Minibinder design against a Paenibacillus LytTR-type domain

The target was the HTH LytTR-type domain-containing protein from Paenibacillus, possibly a single domain of it.

Target sequence: MKEISVTRKINGEGLGPLEINHILFLEYDRAINRILVHTKTEIFYTVGTLVYWVEMLNNNGYNFARADRNGVINLSKVEVMDQRFYRGYFEAGMNGKFCPFAKEKFNLLVKELNCVVLT

Starting binder: MEEEEDEDLDLEEQIENLKEFMELIMEELKKAVESGNEEEVRSGINFLLKAFDALLYLEAKLAA

In silico complex, binder last:
């Protein structure tokens, strides 16, 4: 499995494939009841739960983890782990999107990664 | 420490939301079939298969 099906809009319009290797993190948005699928520059939408997606993706050889109760991060895309604010960045310059962590999740997961850690 | 329970507490709402979004996707799939858009048809079918998997998962959690 190299792709998942997503929509470009909350209402289901814009059906299409998205490469899993372009996914930085997933986020559940309770206001709209959608899972937001974050790439570097875009947001797409899908259904299910964060628990379902972590299990599905990892059973297919990817490395995703719960970062907090509303987020799932693609650990293979993390470039910087910022311990000061419990954030994962996906570019070395810490530009662009980041995924927040619960403190306990950050401390556990930072041990598993081979990336820059700011303290 | 009970982050999975936050999602569990919303199970009935998540199931209803999933069903509602599946209806929207079925309508988009119908439009894709009528227009002959093969990529959208494949994406819609695959989306619905994953949505059914997620529905079965949530319903099993609700019954447990």
């Amino acid at each position: 499995m190299k792709e998942i099906s997503v929509t470009r809009k909350i209402n289901g319009e814009g059906l299409g494939p998205l490469e899993i290797n372009h996914i930085l993190f997933l986020e559940y948005d309770r206001a709209i009841n959608r899972i937001l699928v974050h790439t570097k520059t875009e947001i797409f939408y899908t259904v299910g739960t964060l628990v379902y997606w972590v299990e599905m993706l990892n059973n297919n050889g990817y490395n995703f983890a719960r970062a907090d109760r509303n987020g799932v991060i693609n650990l293979s895309k993390v470039e910087v782990m910022d311990q000061r604010f419990y954030r994962g960045y996906f570019e070395a310059g810490m530009n662009g999107k980041f995924c927040p962590f619960a403190k306990e999740k950050f401390n556990l997961l930072v041990k598993e990664l081979n990336c820059v850690v700011l303290t | 420490m009970e982050e999975e329970e936050d999602e569990d507490l919303d199970l009935e709402e998540q199931i209803e939301n999933l069903k509602e979004f599946m209806e929207l996707i079925m309508e988009e799939l119908k439009k894709a079939v009528e227009s002959g858009n093969e990529e959208e048809v494949r994406s819609g079918i695959n989306f619905l298969l994953k949505a059914f998997d997620a529905l079965l998962y949530l319903e099993a959690k609700l019954a447990a």

All structures and outcomes here were predicted by computation, and none was measured experimentally.

1. The first round made binder edits E7->Y, Q14->M, L24->I and A51->K, and predicted binding was much weaker than for the starting design. The variant could not be placed reliably on the target. Originally, L24 in helix 1 lay against target N11, while the other residues only grazed target V47, T49 or V51. No single edit could be blamed, and the start remained the running best.

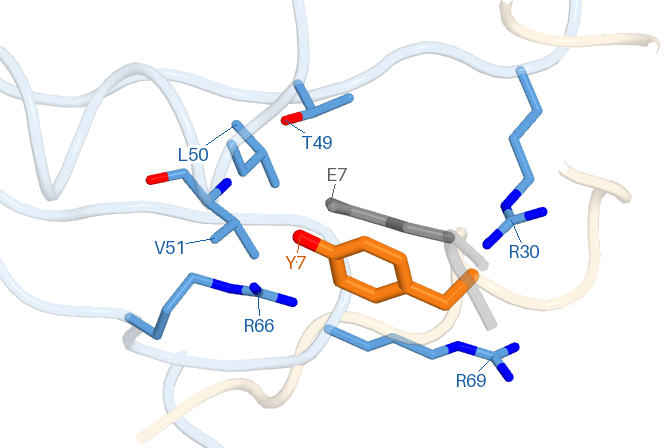
Binder E7->Y laid onto the earlier design's pose near target T49, V51 and R69, with the old side chain gray, the new one orange and target residues blue. The close-ups each come from a single predicted structure, whose polar contacts are dashed; the description keeps to bonds found in a majority of the models.

2. The combination of E4->Q, E7->I, L24->Y and N46->S was computed to be strongly unfavorable and was dropped. Binder Y24 still met target N11, and S46 in helix 2 gained a hydrogen bond to target S5. In the binder's N-terminal loop, Q4 made no lasting contact and I7 only brushed target R30 and R69. These contacts did not explain the loss.

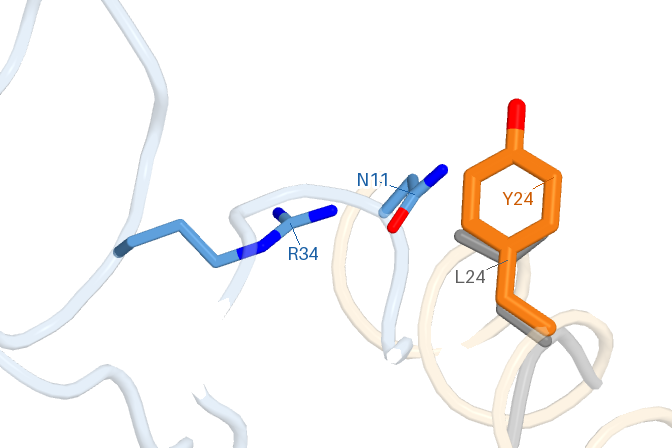
Binder L24->Y beside target N11 and R34.

3. With D6->E, N17->E, S43->H and G44->A, predicted binding was far weaker than for the running best. Binder position 6 lost its salt bridge to target R69, and position 17 lost hydrogen bonds to target R34 and the N33 backbone. The larger H43 hydrogen-bonded to target S5 but traded L15 for P17, which binder E39 no longer reached. Lost polar contacts and crowding along helix 2 may both have contributed.

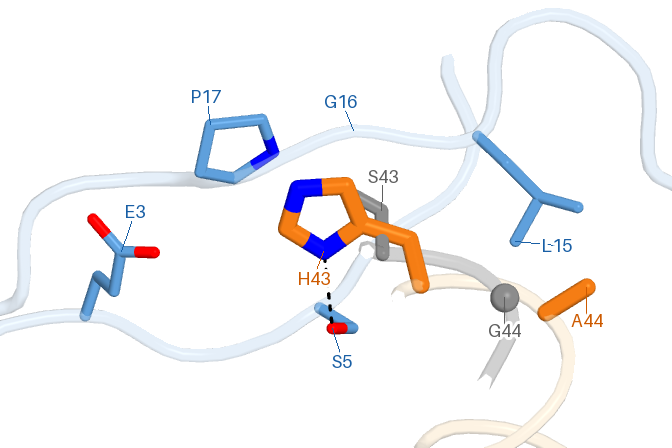
Binder S43->H and G44->A with target S5, L15, G16 and P17.

4. E3->L, Q14->E and E28->A together gave weaker predicted binding and were not kept. Binder positions 3 and 14 had little contact before or after. Alanine at 28 removed a negative charge close to target E13, but also gave up the glutamate's packing against target G12 and E13. That packing may have been worth more than the relief from repulsion.

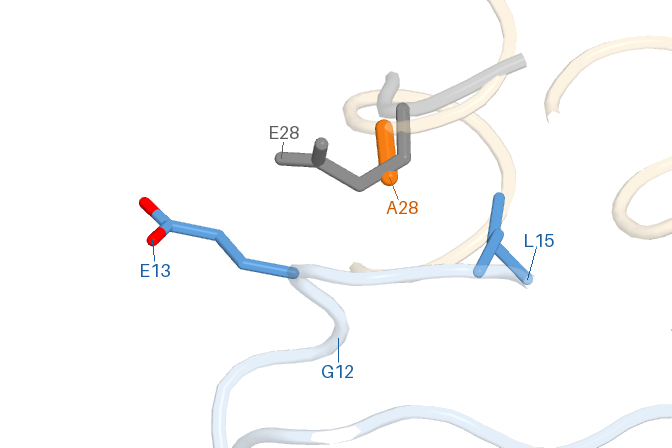
Binder E28->A near target G12, E13 and L15.

5. This round combined L18->K, F21->L, L24->V and N46->S. It was computed to be highly unfavorable, leaving the running best unchanged. No dependable binding arrangement emerged. Binder L18 and F21 had both rested on target V47, with F21 also reaching R34 and T46, so adding a charge while shrinking hydrophobic side chains plausibly undermined this face of helix 1.

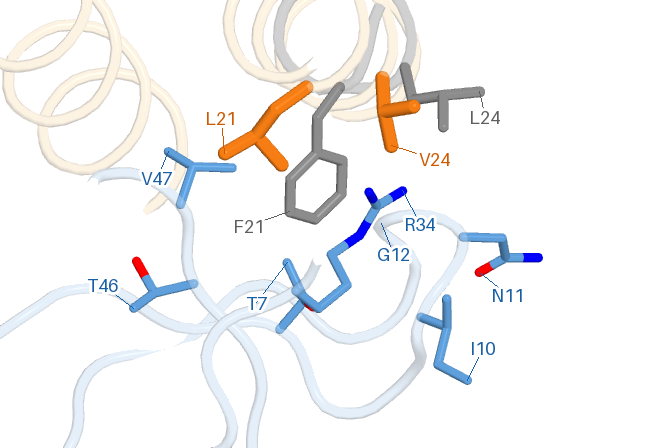
Binder F21->L and L24->V laid onto the earlier design's pose near target N11, R34, T46 and V47.

6. E7->Q, Q14->H, E39->Q and S43->A left predicted binding about the same and were not adopted. Binder Q7 and H14 gained contact with target Y28, and Q39 stayed against target P17. A43 preserved the serine's packing with target L15 and G16 and its hydrogen bond to target S5. That bond came from the binder's backbone, so the hydroxyl appeared dispensable.

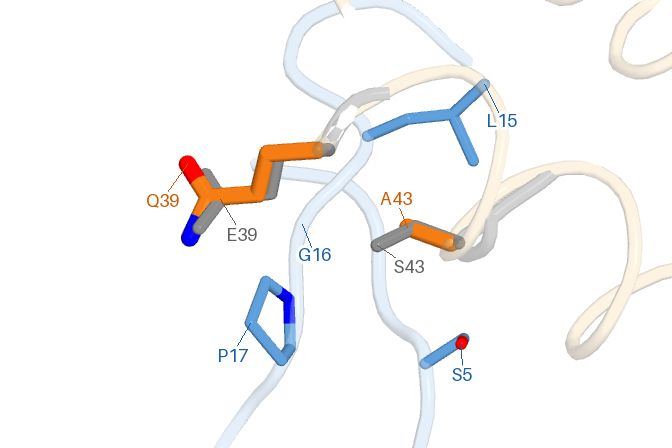
Binder S43->A and E39->Q with target S5, L15, G16 and P17.

7. Predicted binding for E3->Q, D6->N and F47->R was weaker, so the running best stood. Binder F47 had covered target S5, V6, T7, L15, T46 and V47, whereas arginine retained only S5. N6 exchanged the salt bridge with target R69 for contacts with T49 and L50. The binder shifted, pulling its F21 off target R34 and T46. A charged side chain probably suited the largely nonpolar patch under position 47 poorly.

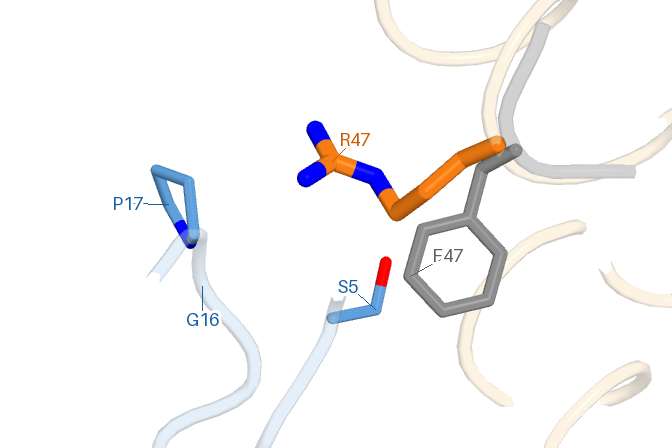
Binder F47->R near target S5, G16 and P17, with the old binder laid onto the new pose.

8. L24->R, G44->L and D53->Y were computed to be very unfavorable as a set and were discarded. The model found no convincing placement for the variant. Beforehand, binder L24 had touched target N11, G44 had skimmed target L15, and D53 had leaned on target Y52. Every replacement was larger, making crowding a possible cause.

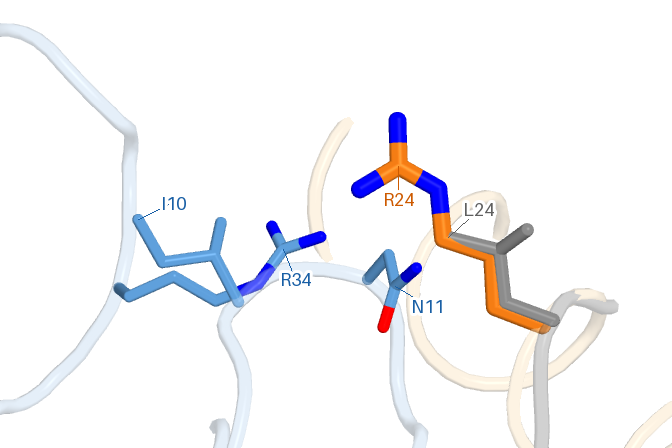
Binder L24->R laid onto the earlier design's pose near target I10, N11 and R34.

9. The helix 2 edits E40->I, N46->Y, K50->L and Y57->L weakened predicted binding and were set aside. Binder L50 gained packing against target V47, Y52 and W53, while I40 and Y46 behaved much like their predecessors. L57 lost the tyrosine's light contacts, and in helix 1, I25 left target G12 and E28 left target E13. A local hydrophobic gain may have been outweighed by poorer seating elsewhere.

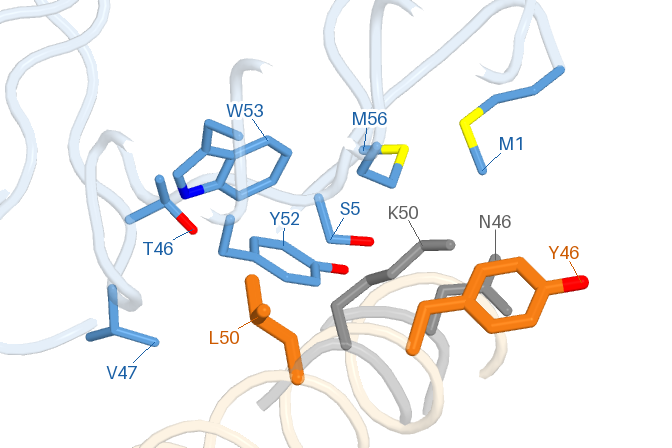
Binder K50->L and N46->Y with target S5, V47, Y52 and W53.

10. A round with E3->L, D6->V, D10->N and F21->I was computed to be unfavorable, and the start stayed the running best. Binder V6 touched target R69 but could not form a salt bridge. I21 held target R34 and V47 but lost T46, suggesting that the branched side chain covered this surface less well than the ring. Positions 3 and 10 contributed little contact.

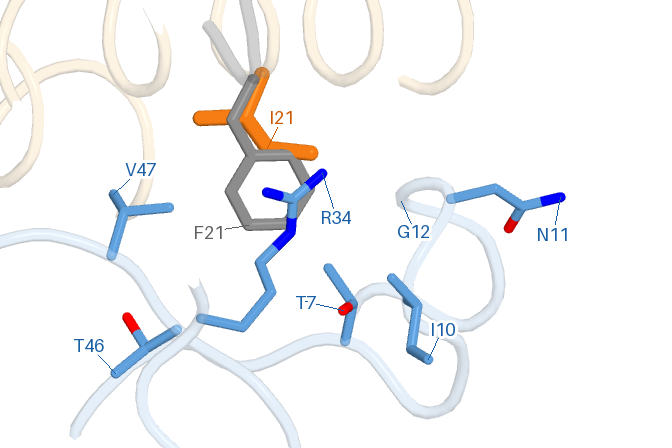
Binder F21->I with target R34, T46 and V47.

11. After E4->N, D10->N and S43->G, predicted binding was weaker, and nothing was carried forward. Neither loop position had a stable target contact. Binder G43 lost the backbone hydrogen bond to target S5 and most of its packing, although D53 and Y57 gained contacts with target Y52. Since alanine had been tolerated at 43, glycine may have been too small, or too flexible for the helix.

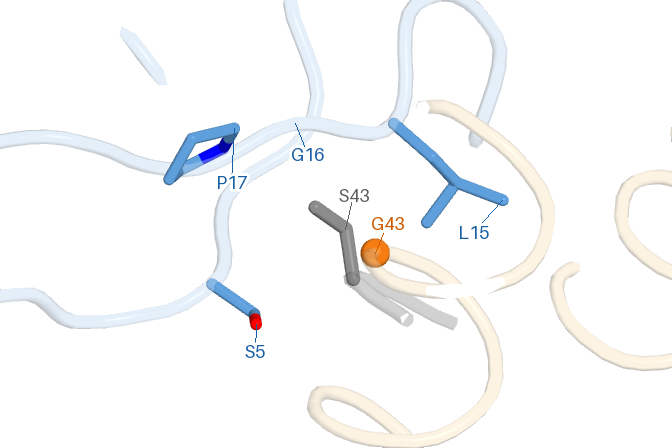
Binder S43->G beside target S5, L15, G16 and P17.

12. E3->W, F47->M and K50->Q gave stronger predicted binding, and this variant became the running best. The previously unengaged binder position 3 now lay against target R66. Flexible, nonpolar M47 kept the phenylalanine's contacts apart from target T7. Where lysine had made only glancing contacts, Q50 hydrogen-bonded to the target S5 backbone and nestled against W53. Binder N46 also gained a hydrogen bond to S5. Better polar pairing with that strand may have helped, though no edit was tested alone.

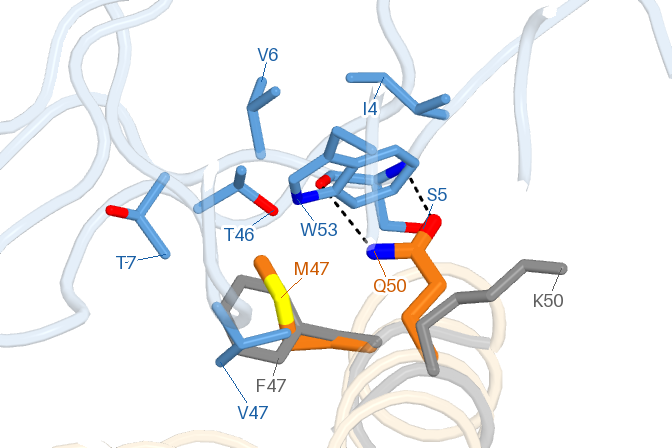
Binder F47->M and K50->Q with target S5, V6, T46, V47 and W53.

13. W3->E, D6->E and M47->A were computed to be roughly neutral, so the round 12 design remained the running best. Binder position 3 let go of target R66, position 6 lost its salt bridge to target R69, and A47 only skimmed target S5, L15 and V47. The contacts did not explain this tolerance, which suggested that none of these interactions was indispensable with Q50 present.

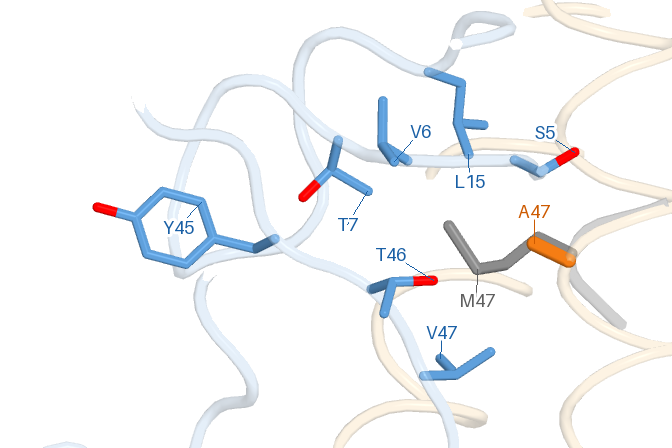
Binder M47->A with target S5, V6, L15, T46 and V47.

14. Predicted binding fell sharply with D6->P, N17->Q, F21->L and L29->R, which were rejected. Binder Q17 kept its hydrogen bond to target N33, and R29 remained peripheral. L21, however, lost target G12 and T46, P6 moved from target R69 to Y28, and binder N46 lost its bond to target S5. Reduced coverage at 21 and a loop constrained by proline were both plausible causes.

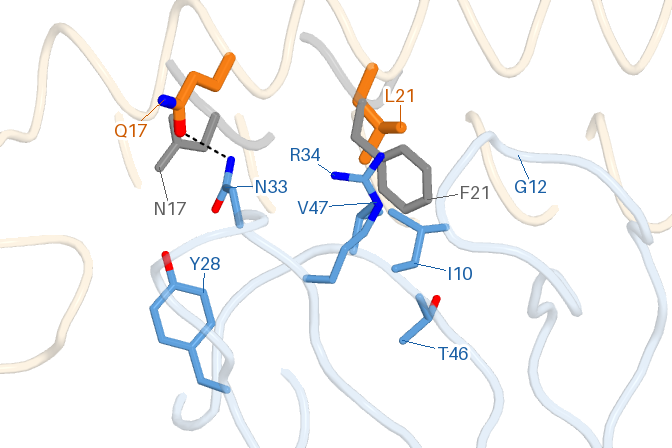
Binder F21->L and N17->Q with target G12, N33, R34, T46 and V47.

15. E7->K, F21->W and K61->E were computed to be unfavorable relative to the running best and were not retained. Reversing the charge at binder position 7 removed a salt bridge to target R66, and binder D6 also lost target R69. W21 no longer met target T46, and E61 left target V51. The lysine may have been repelled by the arginines, while a larger ring at 21 added no coverage.

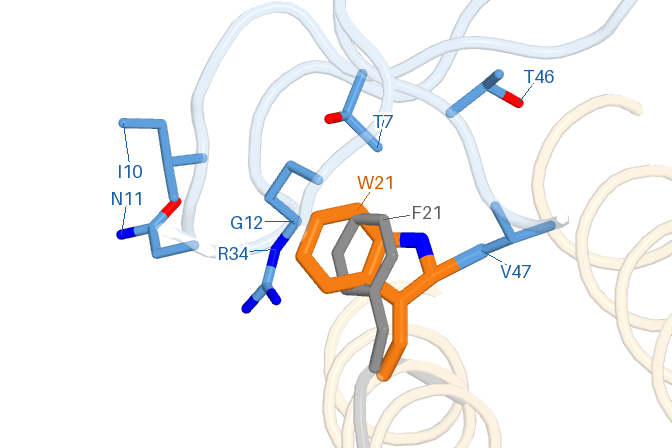
Binder F21->W with target G12, R34, T46 and V47.

16. With E5->D, E7->G, L18->V and Y57->F, predicted binding was stronger, making this the new running best. Binder D5 took over the salt bridge to target R69 from D6. The backbones of W3 and D5 hydrogen-bonded to target R66, and that of G7 to R69, so glycine may have let the loop settle closer. V18 kept target G48 but lost V47, while F57 retained target V51, Y52 and E55 without the hydroxyl. The edits' separate contributions were unresolved.

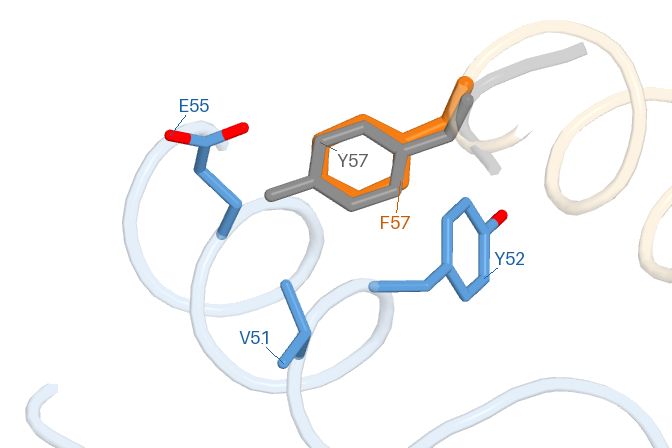
Binder Y57->F against target V51, Y52 and E55.

The round 16 design was the best overall, with much stronger predicted binding than the start and a confidently modelled interface. It carried E3->W, E5->D, E7->G, L18->V, F47->M, K50->Q and Y57->F.

Final binder: MEWEDDGDLDLEEQIENVKEFMELIMEELKKAVESGNEEEVRSGINMLLQAFDALLFLEAKLAA

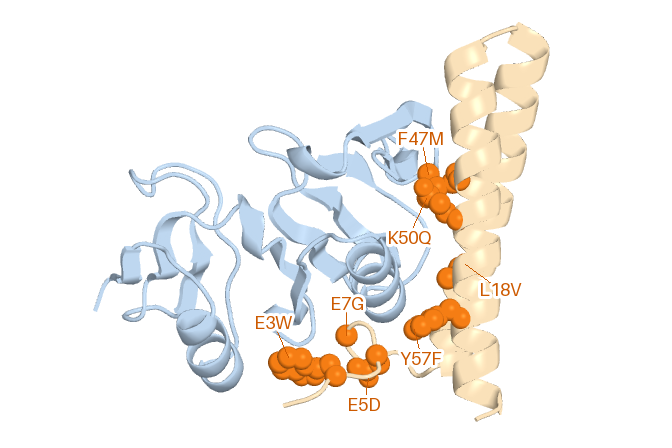
The whole final complex, with the target pale blue, the binder pale orange and side chains that differ from the start as orange spheres.

Because edits always came in groups, the preferences at individual positions remained inferences. In binder helix 1, the predictions favored phenylalanine at 21, spanning target G12, R34, T46 and V47, with N17 against target N33 and L24 against target N11. Every variant that replaced one of these had weaker predicted binding.

In helix 2, the predictions favored serine or alanine at 43 beside target L15 and G16, and an uncharged, nonpolar residue at 47, where methionine was retained and alanine tolerated. They also favored amides at 46 and 50 that could hydrogen-bond to target S5, and an aromatic ring at 57 against target V51 and Y52. In the loop, they favored an acidic residue near target R69, with tryptophan at 3 and glycine at 7 accompanying backbone bonds to target R66 and R69.

The predictions disfavored designs with glycine or histidine at binder position 43, larger residues at 44, alanine at 28, or a positive charge at 7, 18 or 47.